Editing a minibinder against 8-oxo-dGTP diphosphatase

The target is a bacterial 8-oxo-dGTP diphosphatase from the Terrabacteria group, a type of enzyme that breaks down an oxidized nucleotide before it can enter DNA. The site spans a glutamate-rich helix and nearby loops and strands.

Target sequence: MTSYDSSSQTKKRINVVGAVLVDGDTVLAAQRGAAMSLSGLWEFPGGKIEPNETPQQALRRELEEELLCTAEVGDHLETTEYEYDFGLVILSTYICRLVEGTPELTEHAEIRWVPVSELHSLDWAPADIPAVDRLVREHGQ

Starting binder, 64 residues: DERMIAMFLRYLVKALPSHEGRRELRKKYRKMSPEEKEKLYEKNREKFLEALKKGEFPEELIKI

In silico complex, binder last:
């Protein structure tokens, strides 16, 4: 038996969490800043899972650090694998609700509360697109 | 250079070992004017650029 797929096996796997912060019919989208890879594209805010963290712990920590707010992390929404030049990103998104503070910019270029029906108007990072598609599909009905 | 200043501030935050420290530093940076950020960057420019070349970040760039 011979099978060839060495390119996917050589790339670093990067486990990332993203928060779908919900407020009514809107969700929070964040535009990646000048110091980030994929600068200018939109994402659900979050970051890498650190050693000894659950996905929920990582997400809560990232929101407190990057947006200076505290959220309750709810149900898993979507997990997407996307191959970028710098590695294979495994993005897991979770539905979240703000419980303390208001999101404030520290590193992103912009943050915006966007009606779910309008999410496709933004230029999303590729790894985030399946979660966006799912949100639009599930809330558009 | 706005990008370089942003990268510098990010590296300083990421160099801190604790969640609380990183959060407090980001809060401090949010309150700083663009002029204050530029002055901080210029003070540390040579060391920062050298650290980038080496692929490491000297601990003296952690302080604010």
């Amino acid at each position: 038996m011979t099978s060839y797929d060495s390119s996917s096996q050589t790339k670093k796997r990067i486990n990332v969490v993203g928060a779908v912060l919900v407020d009514g019919d809107t969700v929070l989208a964040a535009q990646r800043g000048a110091a980030m890879s994929l600068s200018g594209l939109w994402e659900f805010p979050g970051g890498k899972i650190e050693p000894n963290e659950t996905p929920q712990q990582a997400l809560r920590r990232e929101l407190e650090e990057e947006l200076l707010c505290t959220a309750e992390v709810g149900d898993h929404l979507e997990t997407t694998e996307y191959e970028y030049d710098f590695g294979l990103v495994i993005l897991s998104t979770y539905i979240c609700r703000l419980v303390e503070g208001t999101p404030e910019l520290t590193e992103h270029a912009e943050i915006r509360w966007v009606p779910v029906s309008e999410l496709h108007s933004l230029d999303w990072a590729p790894a985030d697109i399946p979660a966006v598609d799912r949100l639009v599909r599930e809330h558009g009905q | 250079d706005e990008r370089m200043i942003a990268m510098f501030l990010r590296y300083l935050v990421k160099a801190l070992p604790s969640h609380e420290g990183r959060r407090e530093l980001r809060k401090k940076y949010r309150k700083m004017s663009p002029e204050e950020k530029e002055k901080l960057y210029e003070k540390n420019r040579e060391k920062f650029l050298e650290a980038l070349k080496k692929g490491e970040f000297p601990e003296e760039l952690i302080k604010i």

All structures and outcomes here come from computer predictions, so real binding may differ. Each mutant is made from the best binder so far, called the reference, and compared with it.

1. In the starting binder, Arg3 touches target Ala34, Arg22 forms salt bridges with target Glu50 and Glu65, and Arg26 pairs with target Glu107. Does combining R3F, R22N and R26H impair binding? Prediction: yes, severely. No reliable binding position emerges, plausibly because positive charge is stripped from a face that meets an acidic surface.

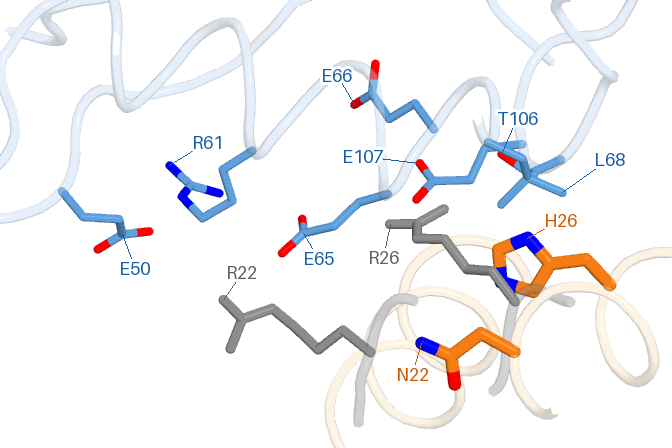
R26H and R22N near target Glu50, Glu65 and Glu107, with old side chains gray, new ones orange and target residues blue. The close-ups each come from a single predicted structure, whose polar contacts are dashed; the discussion ignores those that don't recur across predictions.

2. Binder Arg3 and Ala6 lie by target Ala34 and Ala35, while Arg22 reaches the glutamates. Do R3G, A6L and R22H weaken or strengthen the grip? Prediction: they weaken it greatly, leaving the binder's placement uncertain. Histidine, shorter and mostly neutral, is probably a poor substitute for arginine.

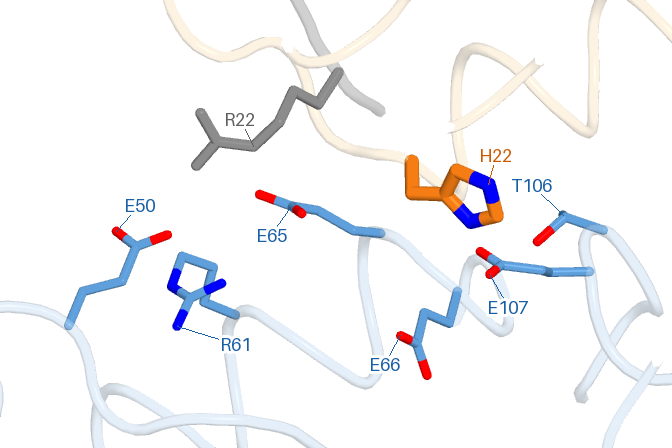
R22H laid onto the reference pose, near target Glu50, Arg61 and Glu65.

3. Binder Phe57, in a loop, and Leu61, in helix 4, make no lasting contact with the target. How do F57I and L61E look for binding? Prediction: very promising, with a large improvement. The new Glu61 forms salt bridges with target Lys12 and Lys48, and binder Lys63 gains a backbone hydrogen bond to target Ser37. Ile57 stays off the interface, so charge pairing is the likelier cause, though neither edit is tested alone. Both carry forward into the new reference.

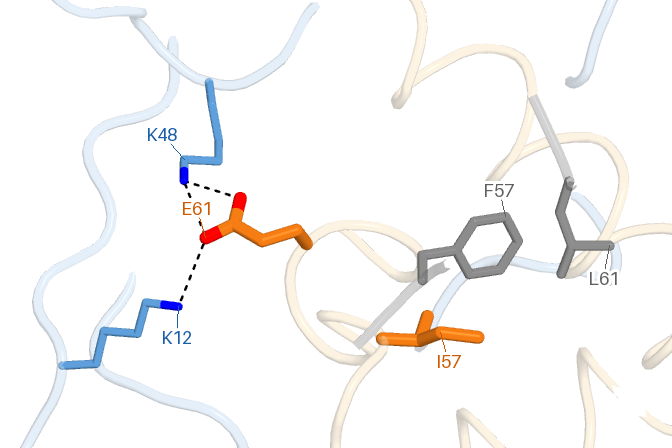
L61E and F57I with target Lys12 and Lys48, the old binder overlaid on the new pose.

4. In helix 4, binder Glu60 rests against target Phe86 and Ile62 grazes target Ala35. Do E60F and I62T impair binding? Prediction: yes, badly. The binder shifts, and Thr62 meets target Phe86 while Phe60 only brushes target Lys48. Losing the salt bridge from binder Glu61 to that lysine may contribute.

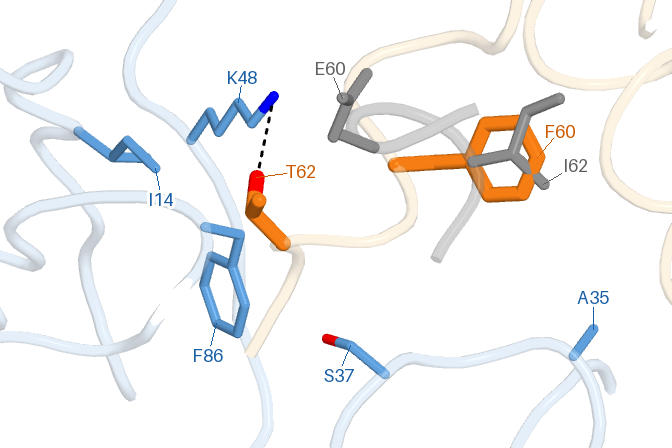
E60F and I62T near target Ala35, Lys48 and Phe86, the old binder overlaid on the new pose.

5. Binder Arg3 now skims the target loop around Ala35, and Arg22 still pairs with target Glu50 and Glu65. Do R3V and R22H loosen or tighten the grip? Prediction: they loosen it sharply. No convincing complex forms, and the missing Arg22 salt bridges are the stronger suspect.

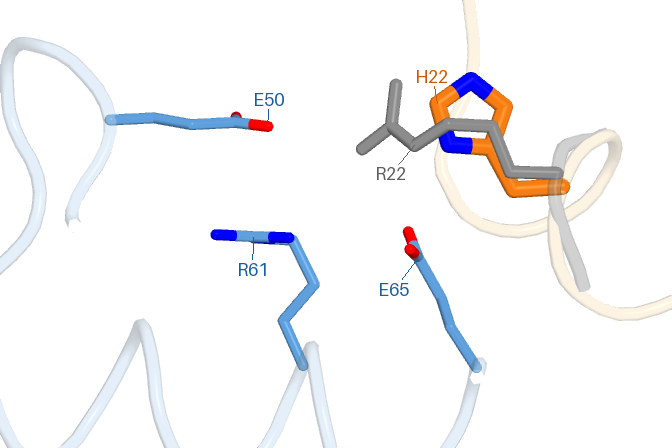
R22H beside target Glu50, Arg61 and Glu65.

6. The binder's terminal Ile64 lies against target Ile14 and Phe86, while Arg22 holds its glutamates. How do R22H and I64V look? Prediction: poor, with much weaker binding. In a shifted pose, His22 touches target Glu65 without a salt bridge, and the shorter Val64 misses target Ile14. Both losses could matter.

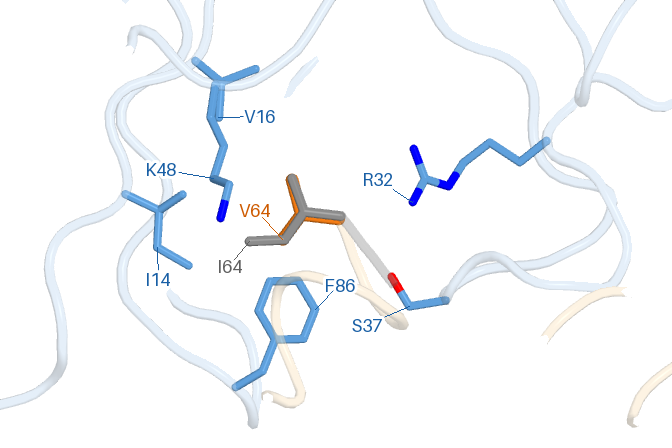
I64V among target Ile14, Arg32 and Phe86.

7. Binder Arg10 and Arg26 both pair with target Glu107, and Lys63 bonds through its backbone to target Arg32 and Ser37. Do R10E, R26Y and K63R impair binding? Prediction: yes, heavily. The binder finds no dependable position, perhaps partly because Glu10 brings negative charge toward a target glutamate.

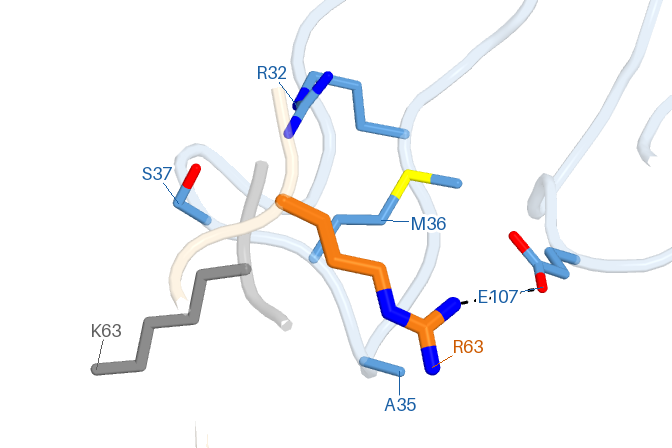
K63R with target Arg32, Met36 and Ser37.

8. In helix 2, binder Arg23 contacts target Glu64 and Glu65, hydrogen bonding to the former's backbone. Binder Leu25 and Lys54 have no consistent target partners. Do R23T, L25A and K54S weaken or strengthen the grip? Prediction: they strengthen it. Thr23 only grazes the target and the other new residues stay clear, so the contacts do not explain the gain. All three edits join the reference.

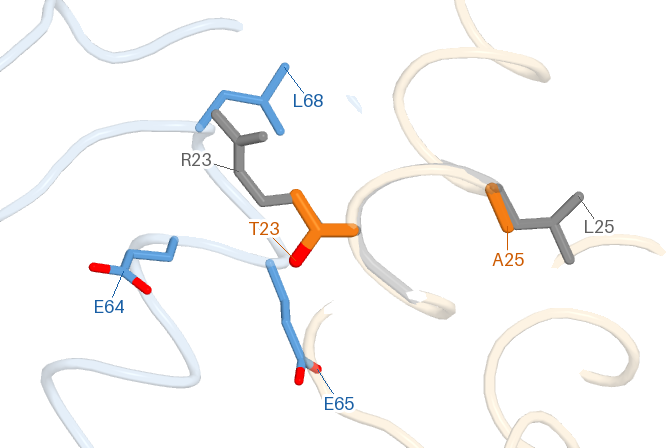
R23T and L25A with target Glu64, Glu65 and Leu68.

9. Binder His19 hydrogen bonds to target Glu64 and Glu65, while Arg10 and Arg26 share target Glu107. How do R10Y, H19Y and R26Y look for binding? Prediction: very poor, with no trustworthy pose. Tyrosines can donate hydrogen bonds, but their bulky, neutral rings probably cannot reproduce this charged network.

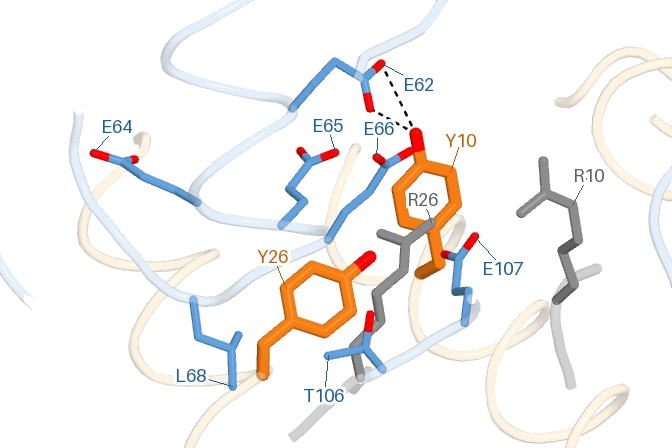
R26Y and R10Y near target Glu65, Thr106 and Glu107.

10. Binder His19 and Arg22 converge on target Glu65, and Glu60 leans on target Phe86. Do H19F, R22M and E60K impair binding? Prediction: yes, greatly, and the arrangement becomes uncertain. Phenylalanine and methionine preserve bulk but likely leave the target's carboxylates without polar partners.

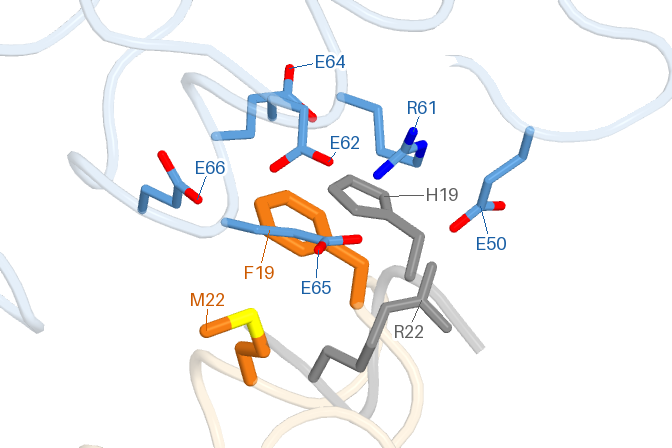
H19F and R22M laid onto the reference pose, near target Glu50, Glu64 and Glu65.

11. Binder Thr23 skims target Glu64, Arg26 pairs with target Glu65 and Glu107, and Glu61 with target Lys12 and Lys48. Do T23K, R26Y and E61L weaken or strengthen the grip? Prediction: they weaken it substantially. Lys23 gains a salt bridge to target Glu64 and Tyr26 hydrogen bonds to target Glu107, but Leu61 disengages. The new contacts apparently cannot repay the lost charge pairs.

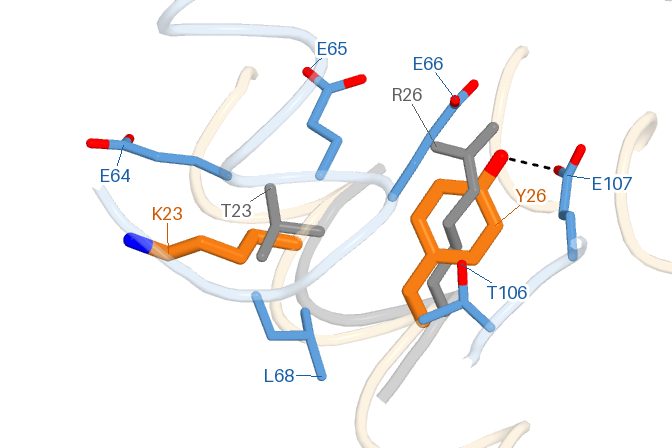
R26Y and T23K near target Glu64, Glu65 and Glu107.

12. Binder Thr23 sits lightly on the acidic helix, while Arg45 and Glu59 make no regular target contact. How do T23K, R45K and E59D look? Prediction: poor, as binding deteriorates sharply. Lys23 meets target Glu64 and Asp59 meets target Phe86. However, binder Arg26 loses its bridge to target Glu65, and binder Glu60 takes target Lys12 from Glu61, a reshuffling that may be costly.

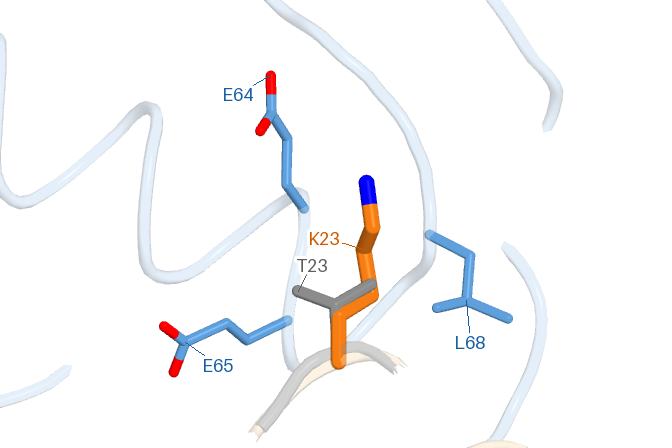
T23K beside target Glu64, Glu65 and Leu68.

13. Binder His19 bonds to target Glu64 and Glu65, and Arg26 links target Glu65 and Glu107. Do H19E and R26H impair binding? Prediction: yes, drastically, with no settled placement. Adding an acid while removing an arginine probably makes this helix repel the glutamates opposite.

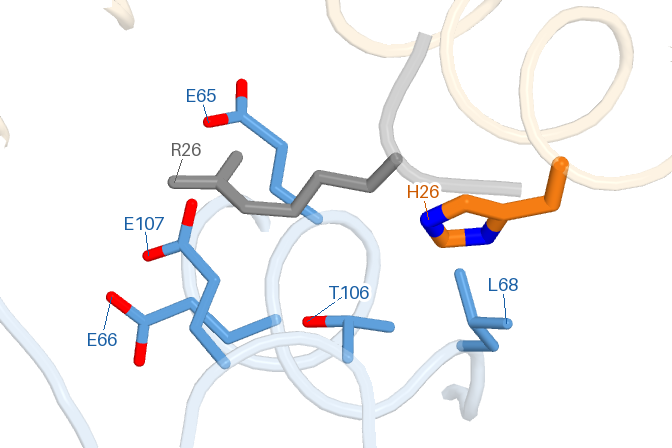
R26H laid onto the reference pose, near target Glu65, Glu66 and Glu107.

14. Binder Arg22 pairs with target Glu50 and Glu65, Lys27 lies along target Leu68, and Glu60 touches target Phe86. Do R22F, K27I and E60F loosen or tighten the grip? Prediction: they loosen it greatly, and no clear pose remains. Any benefit from matching hydrophobic neighbors seems outweighed, possibly by the lost salt bridges.

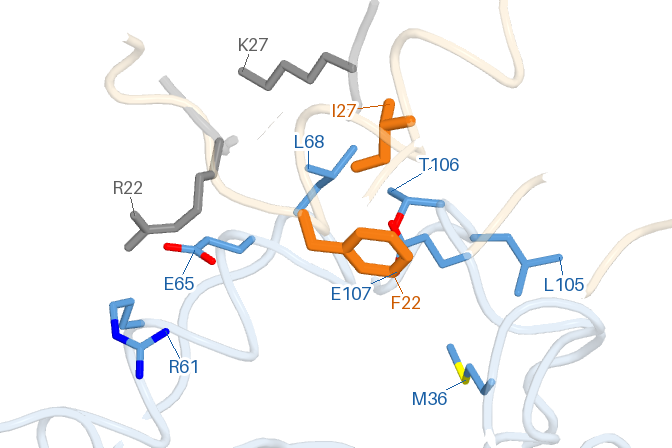
R22F and K27I laid onto the reference pose, near target Glu65 and Leu68.

15. Binder Thr23 brushes the acidic helix, Ala51 is off the interface, and Glu61 holds target Lys12 and Lys48. How do T23K, A51I and E61L look for binding? Prediction: much worse. Lys23 contacts target Glu64 and Glu65, but Leu61 cannot pair with the lysines. Binder Arg26 again loses its bridge to target Glu65, suggesting that Lys23 may disturb it.

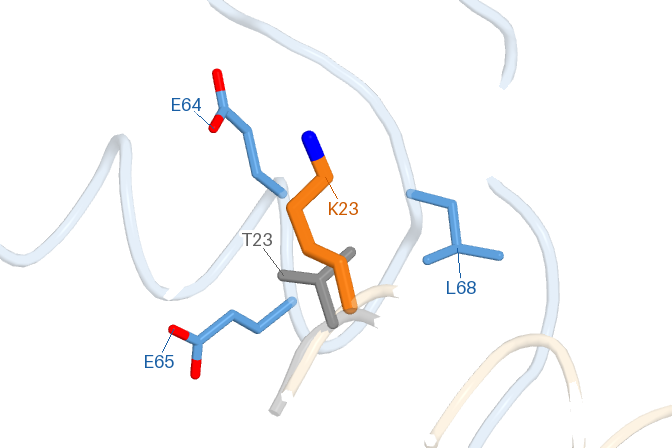
T23K with target Glu64, Glu65 and Leu68.

16. Binder Arg10 pairs with target Glu107, Glu61 engages the target lysines, and Ile64 nestles against target Ile14, Lys48 and Phe86. Do R10N, E61K and I64K impair binding? Prediction: yes, severely. The binder cannot be placed reliably, plausibly because its new lysines face a patch that is already positive and partly hydrophobic.

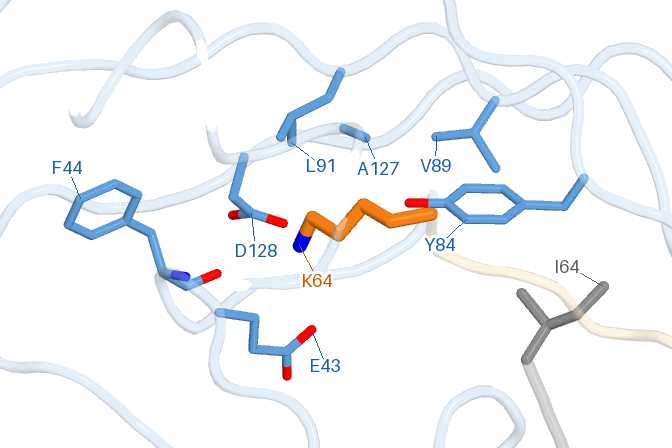
I64K laid onto the reference pose, with target Glu43, Phe44 and Tyr84.

17. Binder Arg22 bridges to target Glu50 and Glu65, Arg30 engages target Glu104 and the Leu105 backbone, and Glu60 touches target Phe86. Do R22A, R30H and E60W weaken or strengthen the grip? Prediction: they weaken it greatly. Ala22 loses contact, His30 merely rests on target Thr106, and Trp60 lies against target Lys12 and Phe86. Aromatic packing apparently fails to replace the salt bridges.

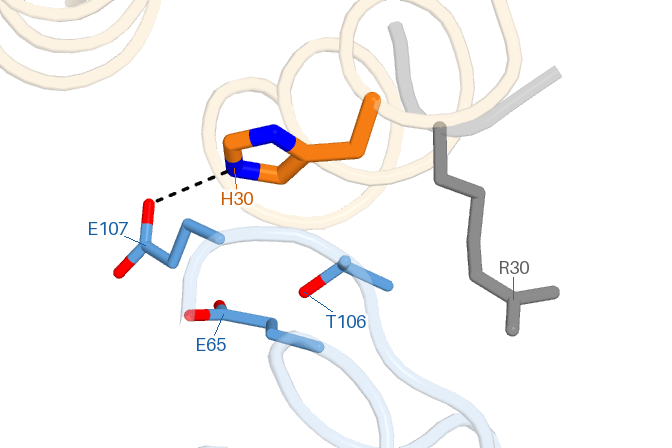
R30H near target Thr106 and Glu107, the old binder overlaid on the new pose.

18. One helical turn apart, binder Arg26 and Arg30 together reach target Glu65, Glu104 and Glu107. How do R26P and R30K look for binding? Prediction: very poor, without a credible complex. Lysine keeps its position's charge, but proline removes one and probably distorts helix 2.

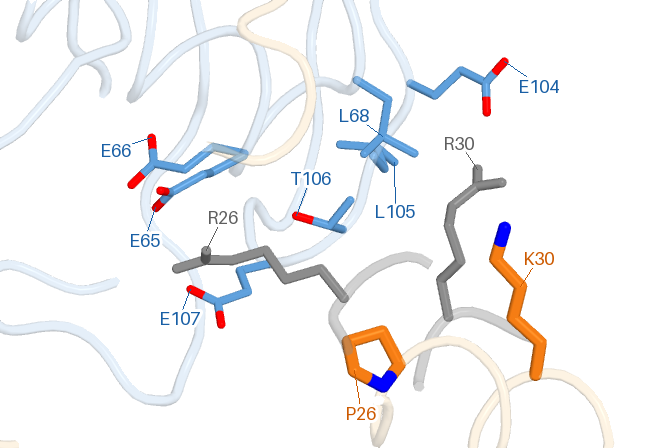
R26P and R30K laid onto the reference pose, near target Glu65, Glu104 and Glu107.

19. Binder Arg26 spans target Glu65 and Glu107, while the Lys63 backbone bonds to target Arg32 and Ser37. Do R26K and K63V impair binding? Prediction: yes, clearly, though less than in earlier setbacks. Val63 keeps those backbone bonds, but Lys26 bridges only to target Glu107, and binder Ile64 leaves target Lys48. Arginine's broad tip may span neighboring acids better than lysine's amine.

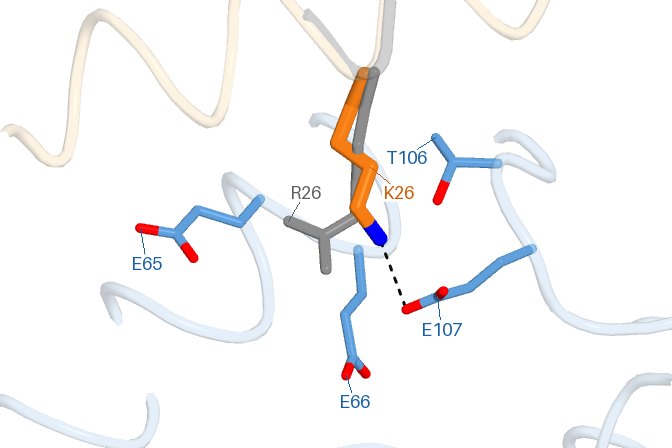
R26K among target Glu65, Glu66, Thr106 and Glu107.

The best design overall is mutant 8, which carries R23T, L25A, K54S, F57I and L61E and is predicted to bind far better than the start.

Final sequence: DERMIAMFLRYLVKALPSHEGRTEARKKYRKMSPEEKEKLYEKNREKFLEALKSGEIPEEEIKI

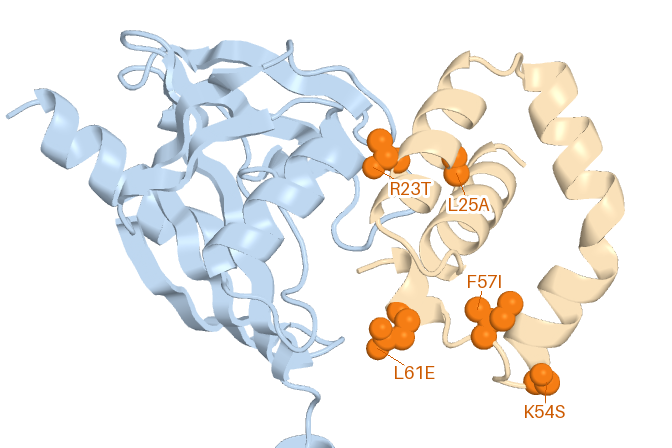
The final complex, with the target pale blue, the binder pale orange and side chains changed from the start as orange spheres.

What does this target want from a binder? The predictions favor charge matched patch by patch. On the acidic side, they favor binder arginines at 10, 22, 26 and 30, facing target Glu50, Glu65, Glu104 and Glu107, with binder His19 supplying hydrogen bonds. At the binder's far end, they favor glutamate at 61 for target Lys12 and Lys48, and a hydrophobic isoleucine at 64 for target Ile14 and Phe86. Binder position 63 appears to work largely through its backbone.

The predictions disfavor mutants that trade those arginines for neutral or acidic residues, remove the acid at 61, or place lysine at 23 or an aromatic ring at 60. Because every mutant combines edits, each of these preferences is an inference from the overall pattern.